User: A phenylalanine sits among the hydrophobic side chains of a helix in the type II toxin-antitoxin system HicB family antitoxin from Cyanophyceae. How does a nanobody engage that site?

The target, possibly one domain of the protein, is MKKNQQFTAIIEREGDGYVSLCPELDIASQGDTVEQAKNNLIEALELFFEVADPLEVQNRLRTEVFVTRVEVSVG

The starting nanobody is QVQLVESGGGLVQAGGSLRLSCAASGFTGSIIDDWWYRQAPGKEREWVAAIVTRTGRTWYADSVKGRFTISRDNAKNTVYLQMNSLKPEDTAVYYCNVLAYDDSGKLSNYWGQGTQVTVSA

Co-folded model of the target and the binder:
């Protein structure tokens, strides 16, 4: 049985749509809206785990991902 | 009609090399990931290698690291497995698997039929 796990979703506009990325596993998806891009990424992750061997997950997983904002001086 | 066709298997002596190919035909949707798996008789299927279409990053099972190389030709929609320094323990049916969107936007895993690799001592 699979357990619920939390992953990072980074979503950004690209053209007229959106791309979504899970940096922990380097899996990406896309959608026409932010919500669609998020939901499609969730589906991609769930299907990945249906086929992924635990050893592949262990080798692929980035165990800590931090997302923050920084302030810089610009001209 | 979407097809995945593996090729390149065969009989080889230990220490030899083989290059497996998995050609995706009839498929125009977005491919997300490509994998190679293998299954020896009476054993569970074993993951071998993965490659991410978007970034080209690769990962390998410890048992093949340094000997096998996965690669992808996006123009031909084909994934390869270069197998060097083959050992009898590498004997198995090798399968490719892809996670991909079809043209209607539905996400599916696609599996090939497999190609036999036999490594003699």
């Amino acid at each position: 049985m699979k357990k619920n796990q939390q992953f990072t979703a980074i979503i950004e506009r690209e053209g007229d749509g959106y791309v979504s990325l899970c940096p922990e596993l380097d899996i990406a998806s896309q959608g026409d809206t932010v919500e669609q891009a998020k939901n499609n990424l969730i589906e991609a992750l769930e299907l990945f785990f249906e086929v992924a061997d635990p050893l592949e997950v262990q080798n692929r997983l980035r165990t800590e991902v931090f997302v923050t904002r920084v302030e810089v001086s610009v001209g | 009609q979407v097809q995945l066709v593996e090729s390149g298997g065969g009989l080889v002596q230990a220490g030899g090399s083989l290059r497996l190919s998995c050609a995706a035909s009839g498929f125009t949707g977005s491919i997300i990931d490509d994998w190679w798996y293998r299954q020896a008789p009476g054993k569970e299927r074993e993951w071998v290698a993965a490659i991410v279409t978007r970034t080209g990053r690769t990962w390998y099972a410890d048992s093949v690291k340094g000997r096998f190389t996965i690669s992808r030709d996006n123009a031909k929609n084909t994934v390869y497995l270069q197998m060097n320094s083959l050992k009898p323990e590498d004997t198995a049916v090798y399968y490719c698997n892809v996670l991909a969107y079809d043209d209607s936007g539905k996400l599916s895993n696609y599996w090939g039929q497999g190609t036999q690799v036999t490594v003699s001592a």

Expert: That residue is the target's F48. The nanobody's W35 packs against it and the target's V51 and E56, while CDR3 covers the target's L47 and CDR2 reaches its D26. Numbering is sequential along each chain, and mutations are always in the nanobody. Every structure and outcome here is predicted, with nothing measured. Each candidate is compared with the template, the best design so far.

User: What does D33→A + T55→D + R57→W do? D33 forms a salt bridge with the target's R60, T55 hydrogen-bonds to its D26, and R57 packs and pairs with D26 near its R62.

Expert: It is expected to reduce affinity, and no reliable pose emerges. An acid replacing a hydrogen-bond donor beside the target's D26 could be repelled, though the mutations cannot be judged separately.

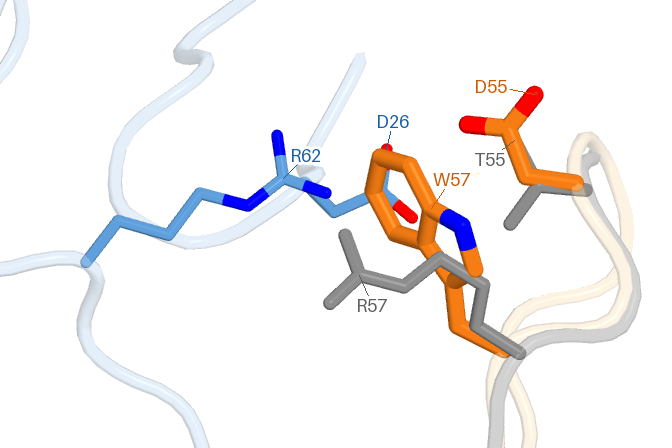
R57→W and T55→D are overlaid on the template's pose near D26 and R62, with old side chains gray, new ones orange and target residues blue. These views use one predicted model apiece and draw its polar contacts as dashes; the discussion ignores those that don't recur across predictions.

User: And Y101→F? This CDR3 tyrosine hydrogen-bonds to the target's S29.

Expert: The predicted effect is negative, with the placement now uncertain. Phenylalanine lacks only the hydroxyl, so that group probably helps anchor the loop to the target's strand.

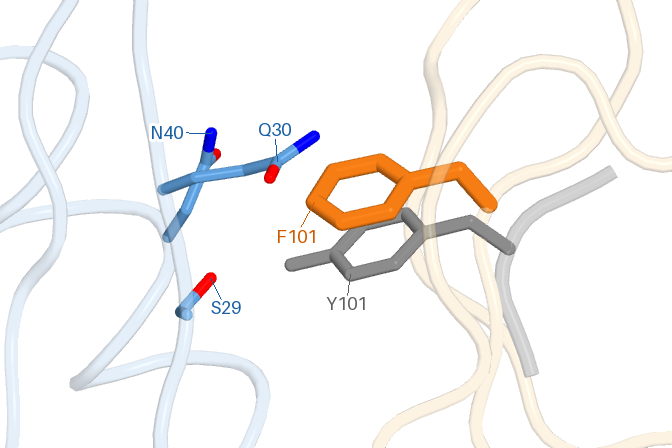
Y101→F is shown with the target's S29, Q30 and N40.

User: How about D33→T + R54→N? D33 pairs with the target's R60, while R54 only grazes its L21 and A28.

Expert: This candidate is inferior by the score and has no dependable pose. The shorter replacements may miss their partners, but either could be responsible.

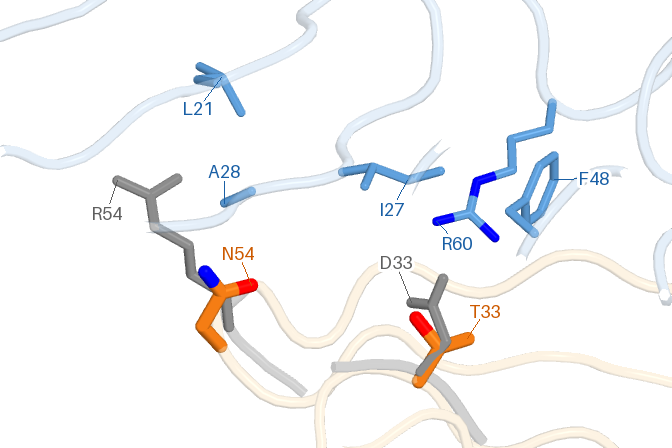
D33→T and R54→N are overlaid on the template's pose near the target's L21, A28 and R60.

User: Consider W59→I + L107→K. W59 rests on the target's N59 and R60, and L107 on its E43, A44 and L47.

Expert: The modelled interface deteriorates, leaving no trustworthy arrangement. Isoleucine offers less surface than tryptophan, and lysine brings charge to a partly hydrophobic patch, so packing could suffer at both places.

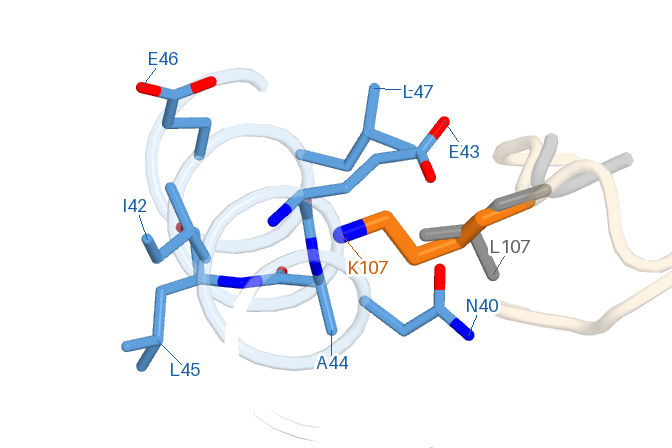
L107→K is overlaid on the template's pose near the target's E43, A44 and L47.

User: What about D33→K + A100→G + S108→G? Beyond D33's bridge to the target's R60, A100 has no lasting contact and S108 just brushes its L47.

Expert: Affinity is expected to fall, and the binding position is unresolved. Lysine would face the target's positive R60, a plausible clash, although the glycines might also loosen CDR3.

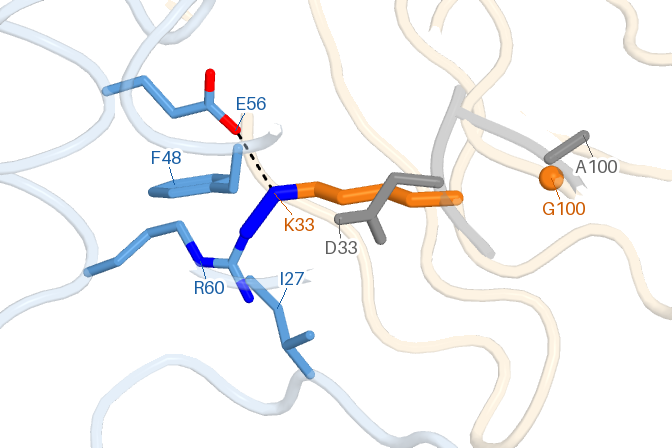
D33→K and A100→G are shown with the target's I27, F48, E56 and R60.

User: Suppose it is D33→K + L99→F, where L99 packs against the target's L47?

Expert: The predicted effect is negative, again without a convincing pose. The same charge reversal is a suspect, so this says little about whether phenylalanine fits at 99.

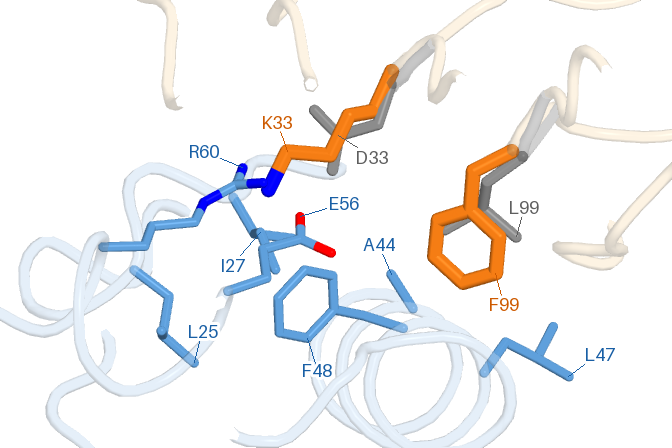
L99→F and D33→K are overlaid on the template's pose near the target's L47, F48 and R60.

User: How does V52→Y + R57→Q + N109→D fare? V52 skims the target's D26 and R60, R57 pairs with D26, and N109 lies against the target's V51.

Expert: By the score it is inferior, and it cannot be placed with confidence. Tyrosine may crowd CDR2, and aspartate would put a charge against a hydrophobic valine.

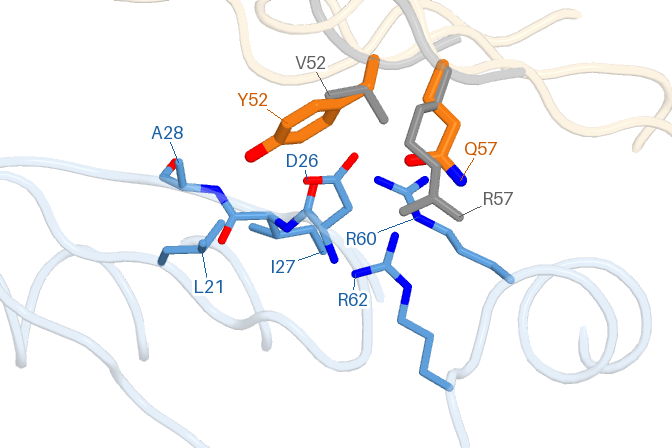
V52→Y and R57→Q are overlaid on the template's pose near the target's D26, R60 and R62.

User: And R57→Y + L107→H + S108→Y? R57 bridges to the target's D26, L107 covers its E43, A44 and L47, and S108 lightly touches L47.

Expert: The modelled interface deteriorates and no firm pose remains. Neighbouring rings in CDR3 may fit the helix poorly, though the mutation at 57 confounds that reading.

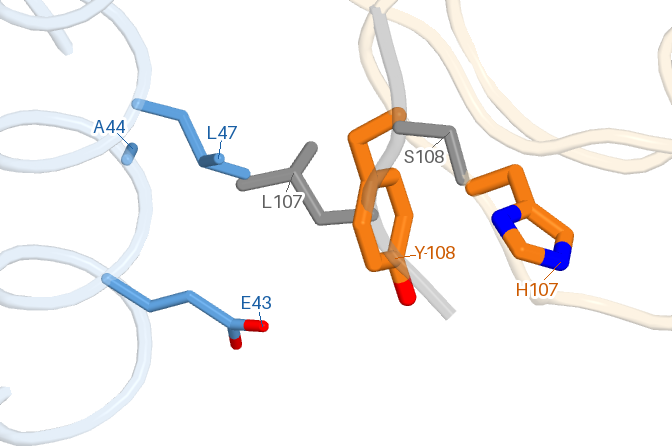
L107→H and S108→Y are overlaid on the template's pose near the target's E43, A44 and L47.

User: What happens with V52→S + S108→G + N109→L? V52 sits loosely by the target's D26 and R60, S108 by its L47, and N109 packs on its V51.

Expert: This is expected to enhance affinity, and it becomes the template. S52 hydrogen-bonds to the target's D26, L109 spans its L47 and V51, and G108 still only grazes L47. The nanobody's Y37, A50 and T55 gain packing on the target's V51, E56 and D26 respectively, while R57 loses its salt bridge. A small donor by the acid and a leucine on the hydrophobic patch both seem well matched, but the credit belongs to the set.

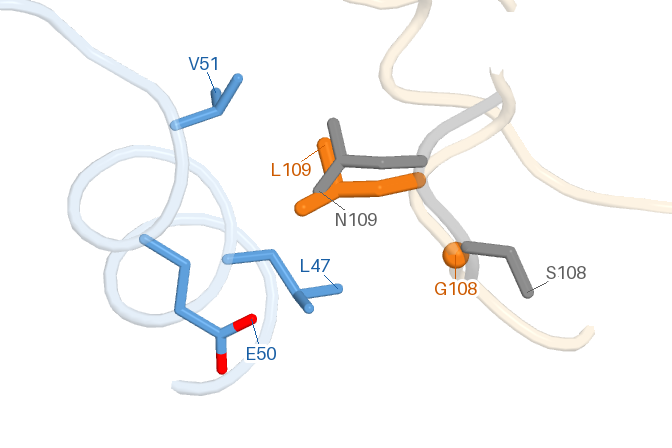
N109→L and S108→G are shown with the target's L47, E50 and V51.

User: What of A100→G alone, given that A100 makes no persistent contact?

Expert: The predicted effect is negative. Glycine makes none either, so contacts do not explain it; added flexibility in CDR3 might.

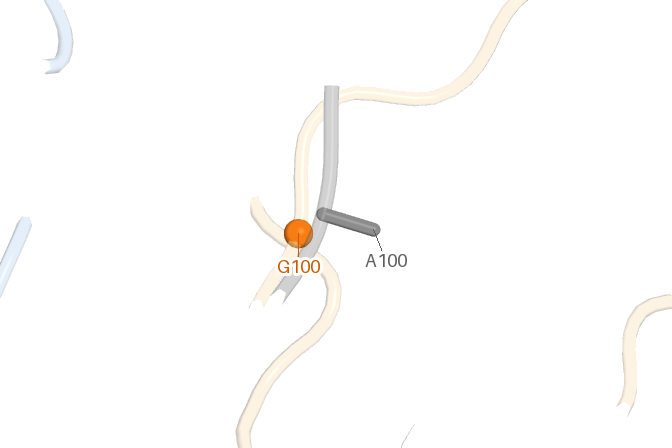
A100→G is shown with no target residue close enough to draw.

User: How about A50→P + L109→Y? A50 touches the target's E56, and L109 its L47 and V51.

Expert: Affinity is expected to drop sharply, with no credible pose. Proline could distort the strand entering CDR2, and tyrosine may be too bulky for the leucine's place.

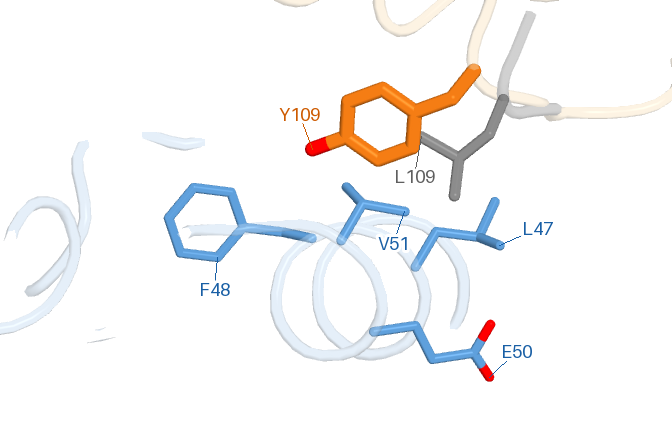
L109→Y is shown with the target's L47, F48, E50 and V51.

User: Take Y101→L + G108→V. Y101 bonds to the target's S29, and G108 hardly meets its L47.

Expert: This is far inferior by the score, and its placement is unreliable. Leucine cannot supply the hydrogen bond, and branched valine may resist a backbone shape that glycine allows.

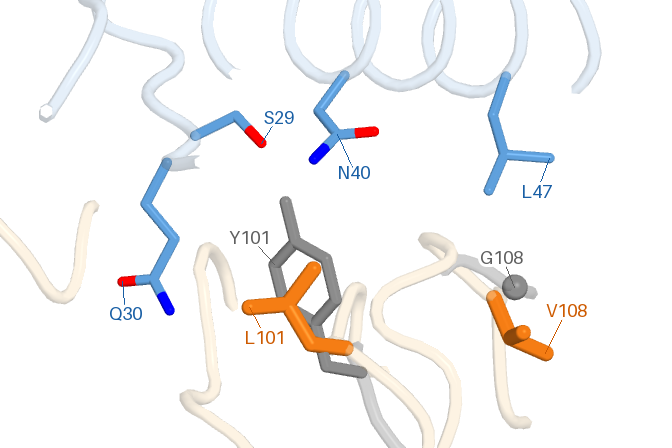
Y101→L and G108→V are shown with the target's S29, Q30, N40 and L47.

User: And T55→S + L99→I? T55 packs and hydrogen-bonds with the target's D26, and L99 leans on its L47.

Expert: The modelled interface is about as good as before, so the template stays. S55 keeps the hydrogen bond, and I99 reaches the target's L47 and F48. The nanobody's S52 gains a bond to D26's backbone and R54 packs on the target's A28, but L109 slips off L47. These small trades appear to cancel.

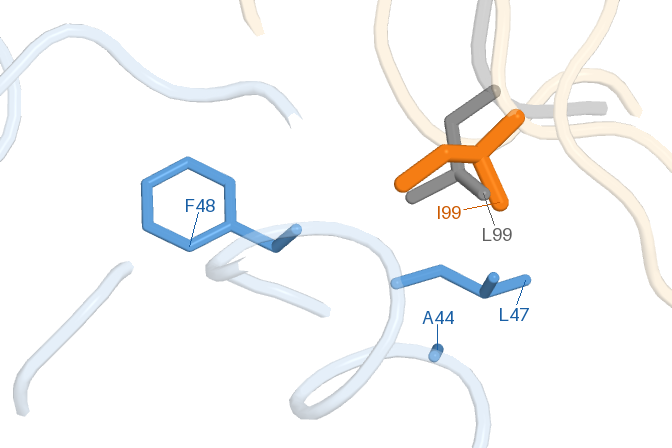
L99→I is shown with the target's A44, L47 and F48.

User: What does W35→Y + R57→Y + L109→D do? W35 packs on the target's F48, V51 and E56 and hydrogen-bonds to E56. R57 lies near its R62, and L109 covers its L47 and V51.

Expert: The predicted effect is strongly negative, and no pose is well supported. Shrinking the central ring and putting an acid on the hydrophobic patch are both plausible causes.

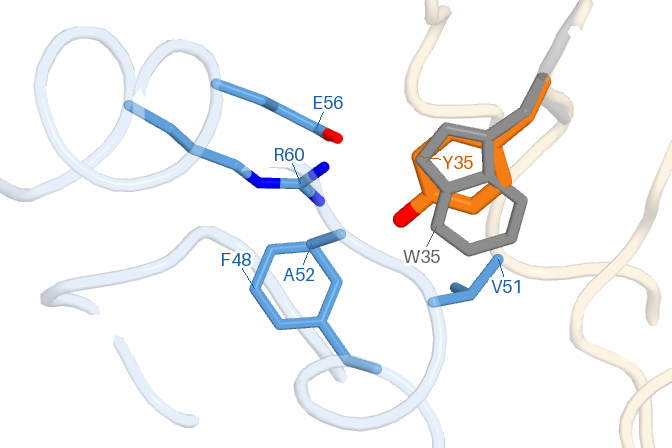
W35→Y is overlaid on the template's pose near the target's F48, V51 and E56.

User: How does R57→K + Y101→F compare? R57 sits near the target's like-charged R62, and Y101 bonds to its S29.

Expert: It is inferior by the score. K57 remains a positive charge near R62, while F101 packs on the target's Q30 and loses the S29 bond. That fits the earlier hint that the hydroxyl matters.

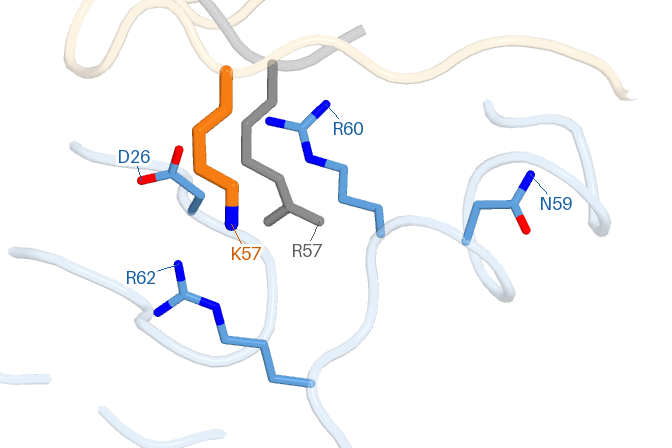
R57→K is shown with the target's D26, N59, R60 and R62.

User: And R54→K + Y101→W? In this template R54 packs on the target's L21 and pairs with its D26, while Y101 bonds to its S29.

Expert: The modelled interface deteriorates. K54 turns to a salt bridge with the target's E14 and packs on its A28, and W101 rests on its N40. The nanobody's S52 shifts its bond to D26's backbone. The new contacts apparently fail to repay those lost.

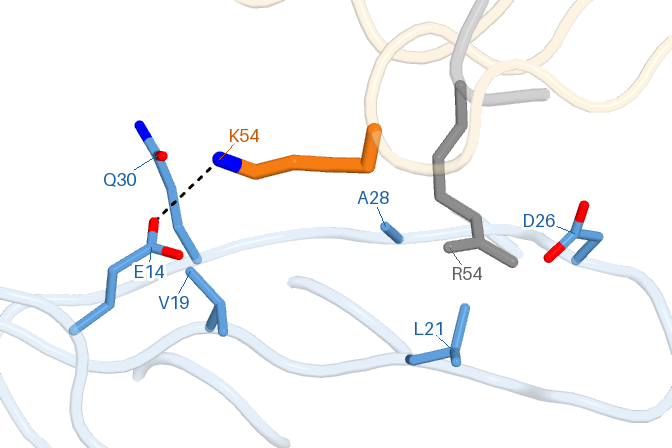
R54→K is shown with the target's E14, L21, D26 and A28.

User: What about D33→N? D33 bridges to the target's R60 and also lies close to its acidic E56.

Expert: The predicted effect is positive, and this becomes the template. N33 hydrogen-bonds to R60, and the nanobody's I32 gains packing on the target's I27. The neutral amide probably keeps aspartate's reach while removing repulsion from E56, so the salt bridge itself seems dispensable.

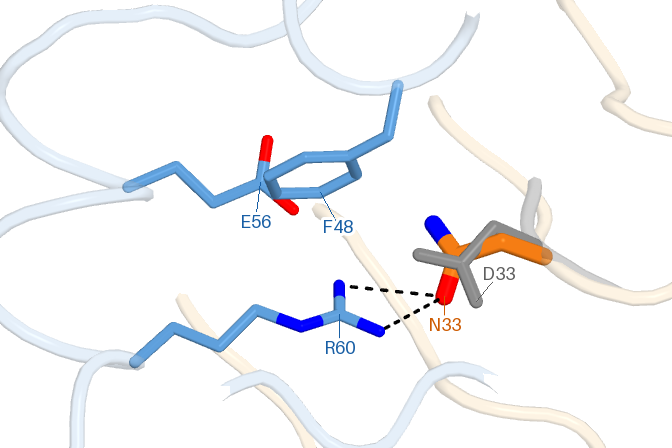
D33→N is shown with the target's F48, E56 and R60.

User: Consider S30→G + T53→V, where neither residue has a steady contact with the target.

Expert: The candidate is superior by the score, and both mutations enter the template. Neither new residue holds a contact, so the interface offers no explanation. An effect on the shapes of CDR1 and CDR2 is possible.

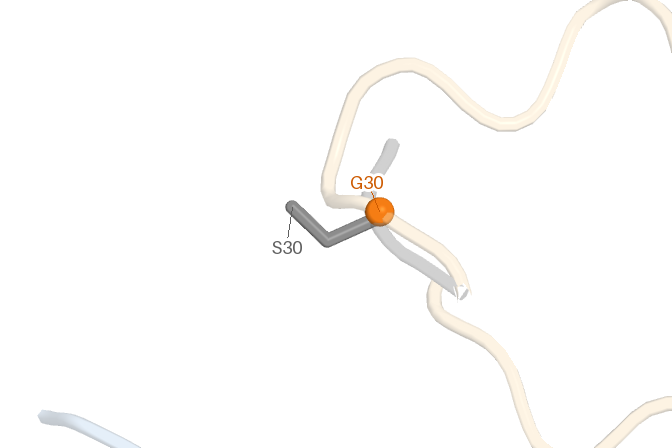
S30→G is shown with no target residue near enough to draw.

User: And N33→Q + L99→M + Y101→L? N33 bonds to the target's R60, L99 packs on its A44 and L47, and Y101 bonds to its S29.

Expert: This is expected to reduce affinity greatly. Q33 keeps the R60 bond and M99 adds the target's F48, but L101 merely brushes its Q30, and the nanobody's I32 leaves I27. Losing the S29 bond is a likely contributor, though the longer side chains may also shift the fit.

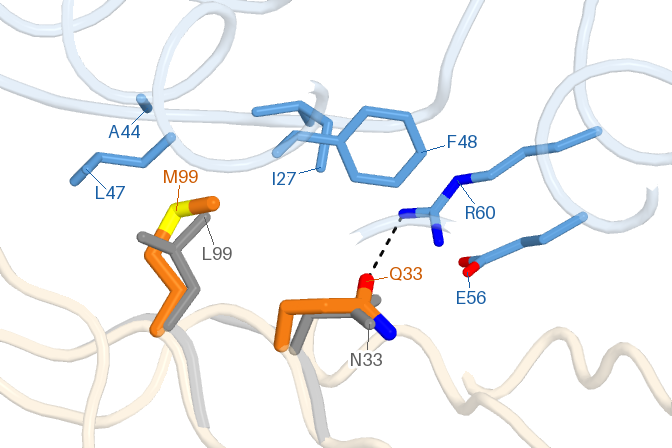
L99→M and N33→Q are shown with the target's A44, L47, F48 and R60.

User: Which design comes out best, and what does this target want?

Expert: The best carries S30→G + D33→N + V52→S + T53→V + S108→G + N109→L. It is far superior to the start by the score, with a confidently predicted interface.

Its sequence is QVQLVESGGGLVQAGGSLRLSCAASGFTGGIINDWWYRQAPGKEREWVAAISVRTGRTWYADSVKGRFTISRDNAKNTVYLQMNSLKPEDTAVYYCNVLAYDDSGKLGLYWGQGTQVTVSA

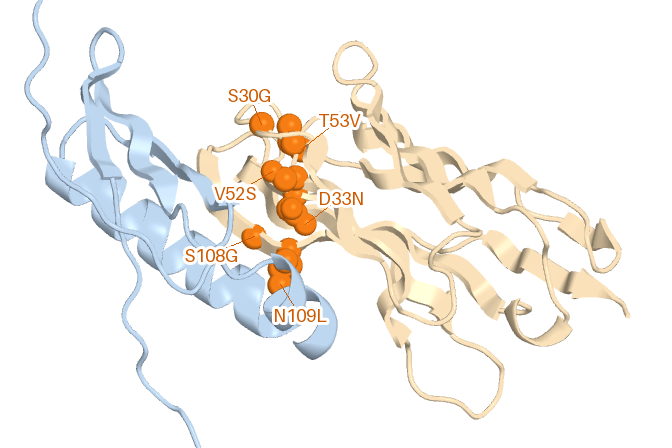
The whole final complex is shown with the target pale blue, the nanobody pale orange and the side chains that differ from the start as orange spheres.

The predictions favor hydrophobic cover for the target's A44, L47, F48 and V51, supplied by the nanobody's W35 and leucines at 99, 107 and 109. The framework contributes too: Y37 and W111 meet the target's V51, and W47 packs on its D53, L55 and E56. These framework positions are never varied, so their importance is inferred from contacts alone.

Around that core, the predictions favor well-placed polar groups. The target's D26 takes small hydroxyl side chains at the nanobody's 52 and 55, plus a salt bridge from R54. The target's R60, with E56 nearby, suits a neutral asparagine at 33 and packing from the nanobody's W59. The target's S29 calls for tyrosine at 101, since every candidate replacing it is predicted to do worse.

The clearest things to avoid are removing that tyrosine's hydroxyl and putting glycine at 100. The predictions also disfavor lysine at 33, charges at 107 or 109, proline at 50 and bulky residues at 52, 108 or 109, although those warnings rest on combined mutations.